Nanobody design against a DUF1492 domain-containing protein from Oscillospiraceae

The starting design is a 112-residue nanobody (VHH) that lies against a helical face of the target, a DUF1492 domain-containing protein from Oscillospiraceae. All structures and effects on binding described here are computed, not measured.

Target sequence: MTEENRAKVRWLSRYQRLGQRVDERFEELAAWRSRATRMGPRLTDGPRALREGSRIEEAVERIIDIEGEIAREIDEMAAARGEIRAAVAGVEDDTLALLLEKRYLAAKTWEEIAGEMGYSTMQVWRLHQKGLGSLPRGAERGFE

Starting nanobody: EVQLVESGGGLVQAGGSLRLSCVASGINLKDSLNAWYRQPPGNERDWVATIYRSNQLYADSVKGRFTVSRDNAKNTLYLQMNSLEPEDTATYYCWDLKSNIWGQGTLVTVSS

Residues are numbered sequentially along each chain, not by an antibody scheme. In CDR2, Tyr52 lies against the target's Val22, Asp23 and Phe26 and hydrogen-bonds to Asp23, which also forms a salt bridge with the binder's Arg53. Asn55 and Leu57 meet the same phenylalanine, and Leu57 extends to the target's Glu67 and Ile70. Framework Lys63 pairs with that glutamate, while framework Asp60 puts a like charge near it.

In CDR1, Leu33 rests on the target's Ile74. In CDR3, Trp95 covers the target's Ala78, Leu97 meets its Tyr15, Met77 and Ala78, and Lys98 makes backbone hydrogen bonds with its Arg81 and Arg85.

Each candidate carries several swaps in the nanobody and is compared with the template, meaning the best design so far.

Candidate 1. Asp31Asn/Gln56Ala is predicted to bind more weakly than the starting design. Asp31 in CDR1 has no steady contact with the target, and Gln56 in CDR2 only grazes the target's Phe26 and Arg33. The candidate cannot be placed reliably, which such marginal contacts do not explain. The template stays.

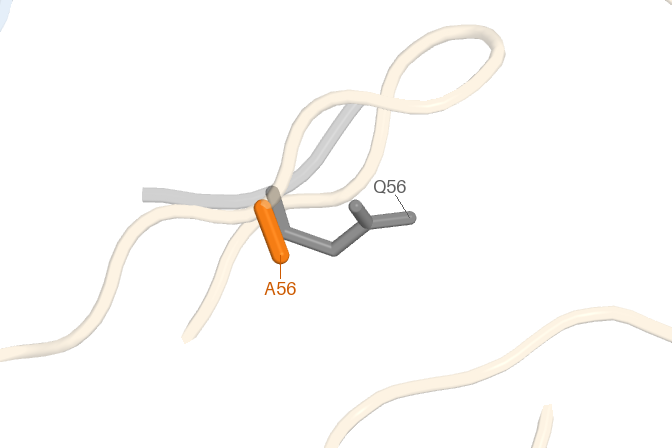
Gln56Ala, with no target residue near enough to draw; close-ups show the old side chain in gray, the new one in orange and target residues in blue. Here and below, any dashes link polar atoms that lie close in one sampled model; the text counts only contacts that most of the models share.

Candidate 2. Tyr52Leu/Leu57Val scores below the template and is dropped. Both swaps shrink CDR2 side chains around the target's Phe26, and leucine cannot supply Tyr52's hydrogen bond to the target's Asp23. Either loss could matter, but the binding mode is too uncertain to show new contacts.

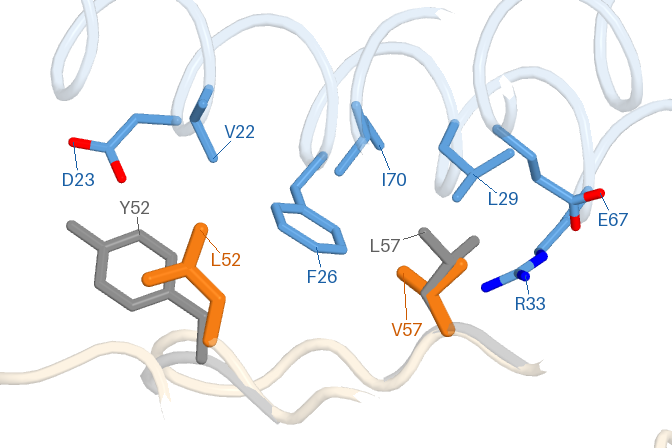
Tyr52Leu/Leu57Val laid onto the template's pose, with the target's Val22, Asp23, Phe26, Glu67 and Ile70.

Candidate 3. Thr50Ser/Tyr52Phe/Arg53Tyr, all in CDR2, is expected to hurt binding and is not kept. Thr50 only brushes the target's Ile74. The other swaps remove the hydroxyl and the positive charge that serve the target's Asp23, a plausible reason why no dependable pose emerges.

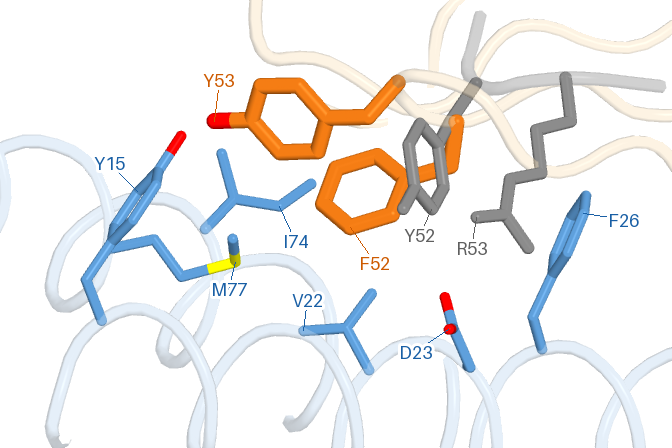
Tyr52Phe and Arg53Tyr near the target's Val22, Asp23 and Phe26.

Candidate 4. Leu57Ile/Asn100Asp is predicted to bind much more tightly and becomes the template. Ile57 keeps leucine's contacts with the target's Phe26, Glu67 and Ile70, using a side chain that branches closer to the backbone. In CDR3, where Asn100 had no steady contact, Asp100 lightly touches the target's Ala78 and Arg85, and its negative charge may suit the arginines there.

The wider interface shifts too. Framework Tyr37 gains a hydrogen bond to the target's Asp75, framework Trp47 meets its Ala71, and Gln56 makes a backbone hydrogen bond with its Arg33. Tyr52 loses the target's Val22, and Lys98 its bond to Arg85. The gain may reflect better overall seating and cannot be assigned to either swap.

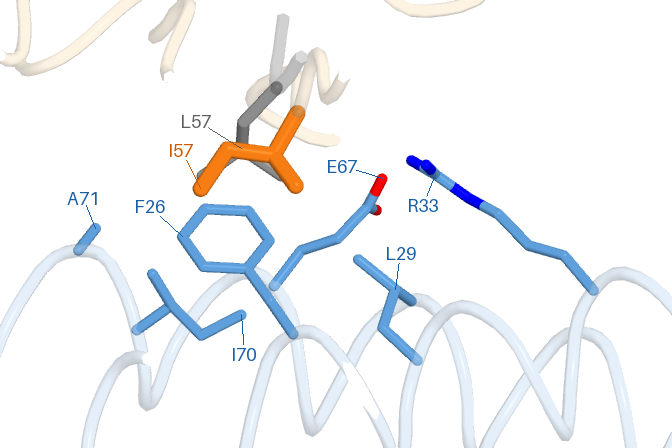
Leu57Ile among the target's Phe26, Glu67, Ile70 and Ala71.

Candidate 5. With Asn55Val/Ser99Glu, the design scores far below the template, which stays. Asn55 in CDR2 lies against the target's Phe26, and Ser99 in CDR3 grazes its Arg85. Valine beside a ring and glutamate beside an arginine both look reasonable, so the old contacts do not explain why the pose becomes uncertain.

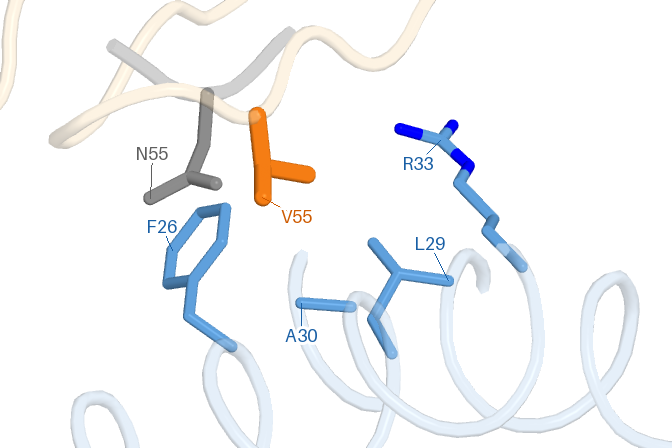
Asn55Val beside the target's Phe26, Leu29, Ala30 and Arg33.

Candidate 6. Leu33Ile/Ser99Glu scores above the template and replaces it. Ile33 in CDR1 keeps the contact with the target's Ile74, while Glu99 turns serine's light touch on the target's Arg85 into a salt bridge. The charge pairing is a plausible source of the gain, though Ser99Glu also appears in candidate 5, so its value seems to depend on its companions.

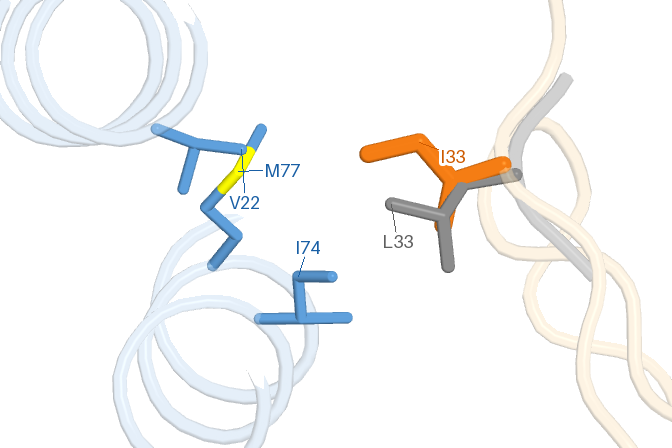
Leu33Ile with the target's Val22, Ile74 and Met77.

Candidate 7. Tyr58Arg/Leu97Pro is expected to hurt binding badly and is discarded. Tyr58 in CDR2 is only at the edge of the target's Glu67, whereas Leu97 in CDR3 covers its Met77 and Ala78. No reliable pose is found. Proline would shorten that hydrophobic contact and constrain the loop, which may be the larger problem.

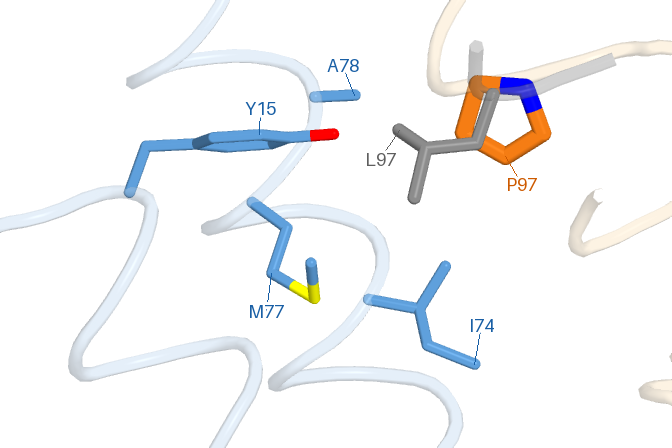
Leu97Pro laid onto the template's pose, near the target's Tyr15, Ile74, Met77 and Ala78.

Candidate 8. For Tyr58Phe/Leu97Tyr, the prediction is much weaker binding, and the template stands. The candidate again has no settled placement. Position 58 loses only a hydroxyl, so suspicion falls on the bulky ring at 97, where the target's Met77 and Ala78 may fit leucine best. Both candidates that alter 97 also alter 58, however.

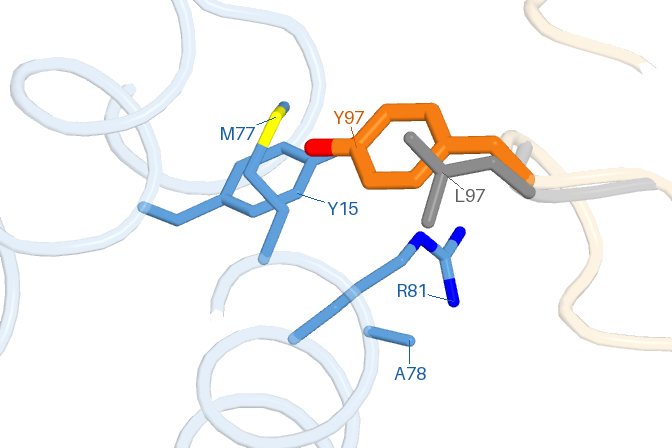
Leu97Tyr laid onto the template's pose, near the target's Tyr15, Met77, Ala78 and Arg81.

Candidate 9. Asp31Asn/Gln56Ala, now on the improved template, scores about level with it and is not adopted. Position 31 still has no steady contact. Ala56 preserves the hydrogen bond with the target's Arg33, since that bond uses the backbone. Ile57 trades the target's Phe26 for Ala71, and Asp100 settles against its Arg81. The contrast with candidate 1 shows that the same swaps can fare differently on another template.

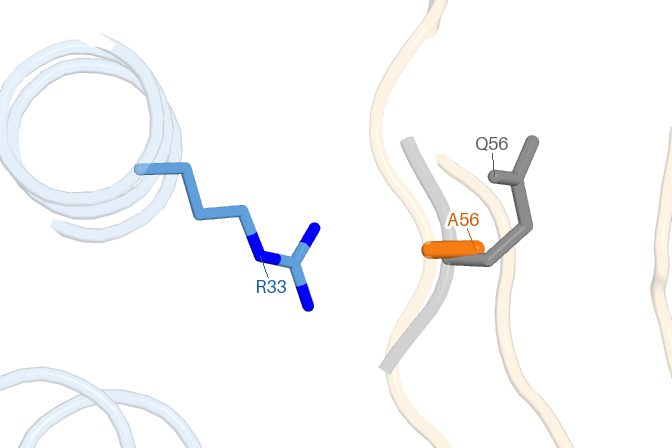
Gln56Ala beside the target's Arg33.

Candidate 10. Tyr52Pro/Tyr58Asn falls far below the template and is set aside. Proline removes both the ring against the target's Phe26 and the hydrogen bond to its Asp23, and may distort CDR2. That probably matters more than Tyr58's slight contact with the target's Glu67, although the candidate cannot be positioned well enough to tell.

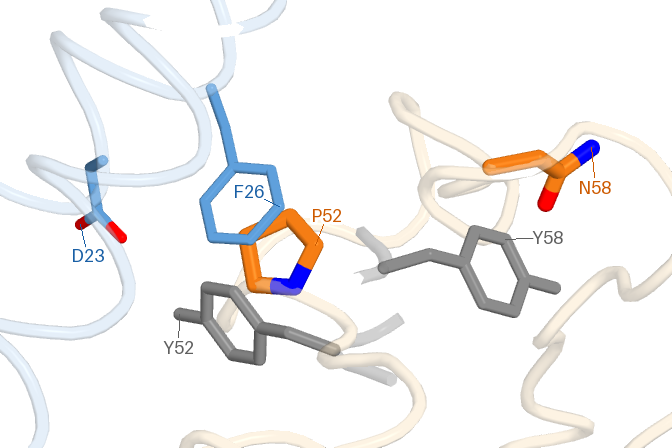
Tyr52Pro/Tyr58Asn with the target's Asp23 and Phe26.

Candidate 11. Tyr52Leu/Ile57Thr is predicted to bind far more weakly, leaving the template in place. Position 52 again gives up its bond to the target's Asp23, while 57 puts a smaller, polar side chain where isoleucine meets the target's Phe26, Glu67 and Ile70. As in candidate 2, changing both positions leaves the pose unresolved.

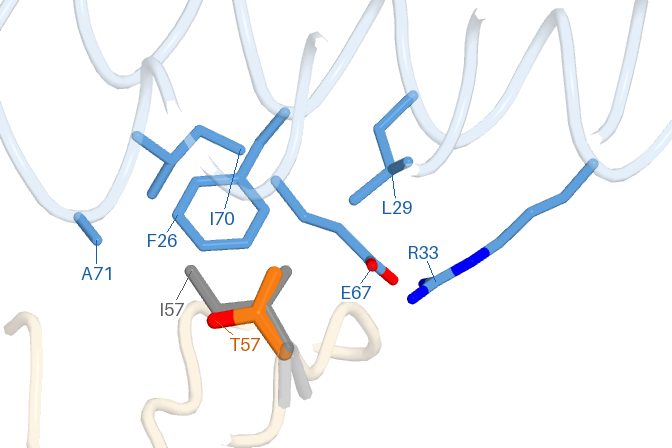
Ile57Thr among the target's Phe26, Glu67, Ile70 and Ala71.

Candidate 12. Asn55Val/Gln56Ala/Lys98Phe is expected to help binding and is carried forward as the template. Val55 keeps the target's Phe26 and adds its Leu29, while Ala56 retains the backbone bond with Arg33. In CDR3, Phe98 keeps the backbone bond with the target's Arg81 and lays its ring against Met77. It also removes a positive charge near the target's arginines, and Asp100 now forms a salt bridge with Arg85.

In exchange, the binder's Ile33, Trp47 and Ile57 lose the target's Ile74, Ala71 and Phe26, respectively. The added hydrophobic contact and better charge match may outweigh this, but no swap is isolated. Asn55Val, part of the lower-scoring candidate 5, is evidently acceptable in this setting.

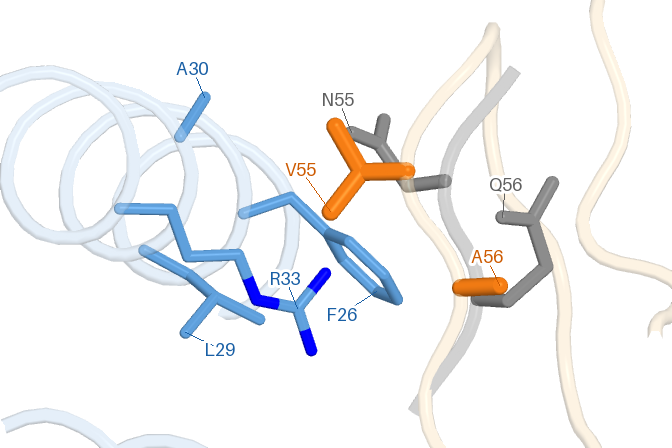
Asn55Val and Gln56Ala with the target's Phe26, Leu29, Ala30 and Arg33.

Candidate 13. Val55Ile/Ala56Ile/Ile57Val scores below the template and is dropped. Within this CDR2 stretch, Ile55 adds the target's Ala30 to Phe26 and Leu29, and Ile56 keeps the backbone bond with Arg33. The shorter Val57 still reaches the target's Glu67 but loses Ile70, which may cost more than the new contact gives.

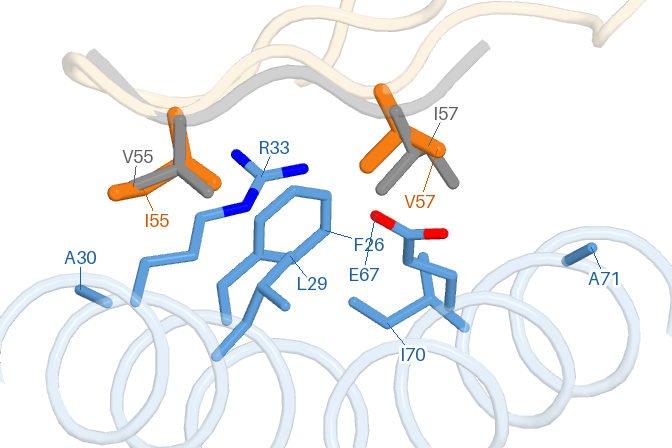
Val55Ile and Ile57Val near the target's Phe26, Leu29, Ala30, Glu67 and Ile70.

Candidate 14. Arg53Lys/Glu99Thr leaves predicted binding essentially unchanged, and the template stays. Lys53 preserves the salt bridge with the target's Asp23, suggesting that either positive side chain serves. Glu99, which in this template holds the target's Arg85 through a backbone hydrogen bond, gives way to a threonine that only skims it. Phe98 loses the target's Met77 and Arg81, but Leu97 takes up a backbone bond and Asp100 a salt bridge with that arginine, perhaps compensating.

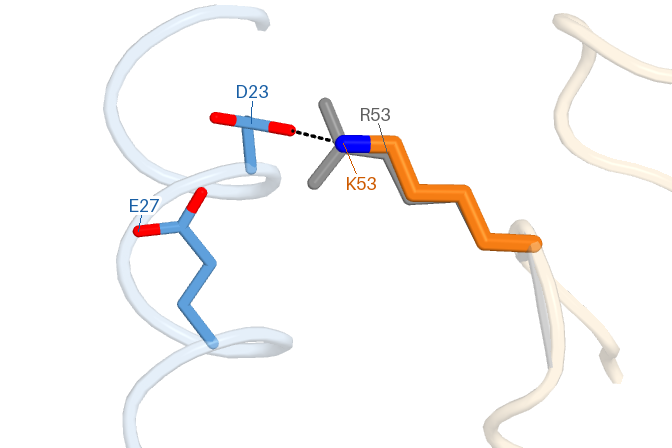
Arg53Lys with the target's Asp23 and Glu27.

Candidate 15. Thr50Phe/Arg53Phe/Asp100Arg is expected to hurt binding severely and is not kept. The swaps remove the salt bridges with the target's Asp23 and Arg85, and Arg100 would put a positive charge beside the latter. Phe50 adds bulk where threonine only brushes the target's Phe26 and Ile74. The lost charge pairing is a likely reason that no trustworthy pose results.

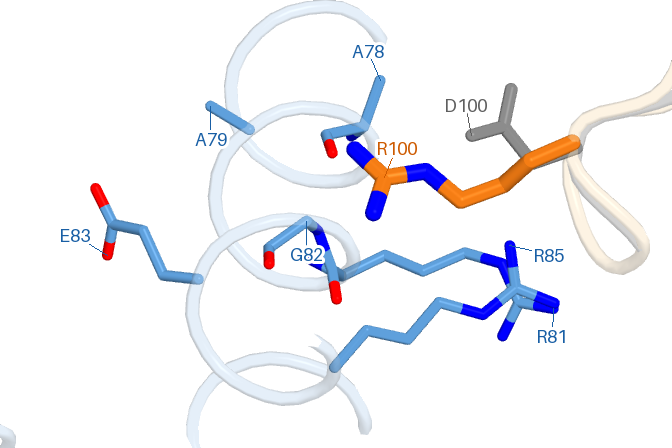
Asp100Arg laid onto the template's pose, near the target's Ala78, Arg81 and Arg85.

Candidate 16. Tyr52Ser/Phe98Leu is predicted to bind more weakly, so the template is unchanged. Ser52 still touches the target's Phe26 but loses Asp23 altogether. Leu98 makes backbone bonds with the target's Arg81 and Arg85 but no longer reaches Met77. Ile33 regains the target's Ile74, apparently too little to offset what the rings provided.

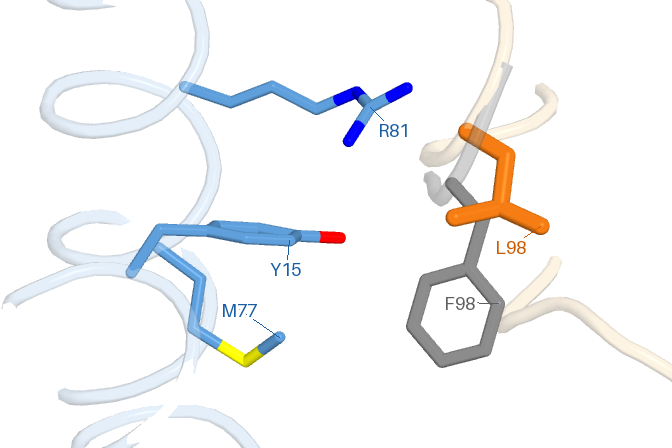
Phe98Leu with the target's Tyr15, Met77 and Arg81.

Candidate 17. Thr50Arg/Glu99Thr/Asp100Glu scores about the same as the template and does not replace it. In CDR2, Arg50 reaches much further than threonine, lying along the target's Ile74, hydrogen-bonding to the backbone of Ala71 and pairing with Asp75. Glu100 forms salt bridges with the target's Arg81 and Arg85, and the binder's Ile33 and Trp47 recover their earlier contacts. However, Thr99 has no steady contact and Phe98 loses the target's Met77. A richer set of contacts does not bring a predicted gain here.

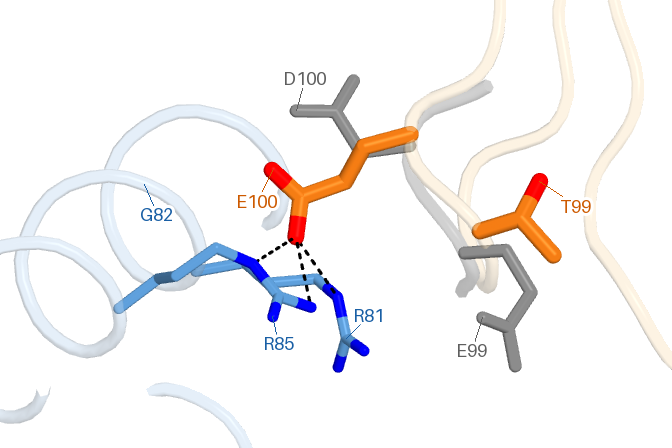
Glu99Thr and Asp100Glu beside the target's Arg81, Gly82 and Arg85.

The best design overall is candidate 12, which carries Leu33Ile/Asn55Val/Gln56Ala/Leu57Ile/Lys98Phe/Ser99Glu/Asn100Asp relative to the start. It is predicted to bind much more tightly than the starting design, although its modelled interface is only moderately confident.

Final nanobody: EVQLVESGGGLVQAGGSLRLSCVASGINLKDSINAWYRQPPGNERDWVATIYRSVAIYADSVKGRFTVSRDNAKNTLYLQMNSLEPEDTATYYCWDLFEDIWGQGTLVTVSS

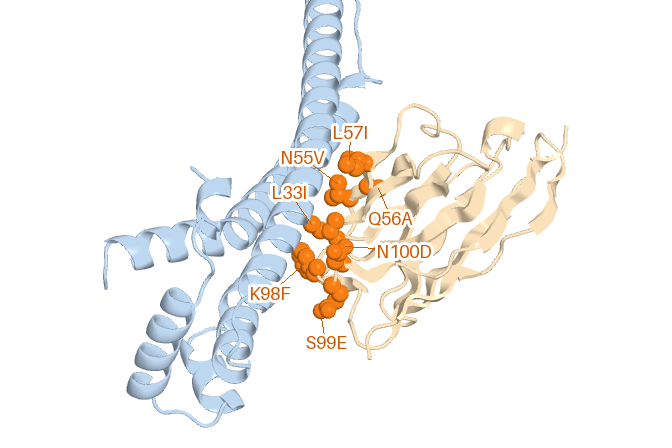
The final complex, with the target in pale blue, the binder in pale orange and side chains that differ from the start as orange spheres.

Against this target, the predictions favor hydrophobic contact along the helices together with matched charges. In CDR2 they favor tyrosine at 52, for the target's Asp23 and Phe26, and arginine or lysine at 53, for Asp23. Valine at 55 suits the target's Phe26 and Leu29, and isoleucine at 57 reaches its Ile70. Position 56 works through its backbone, so alanine suffices. Framework Lys63 pairs with the target's Glu67.

In CDR3 the predictions favor Trp95, Leu97 and Phe98 over the target's Ile74, Met77 and Ala78, followed by aspartate or glutamate at 100 facing its Arg81 and Arg85. Position 99 tolerates glutamate or threonine.

They disfavor replacing Tyr52, losing the positive charge at 53, shortening 57, putting proline or tyrosine at 97 (each tested alongside a change at 58), and placing arginine at 100. Every swap was tested in combination, and some fared differently in different settings, so these preferences apply most safely to the final template.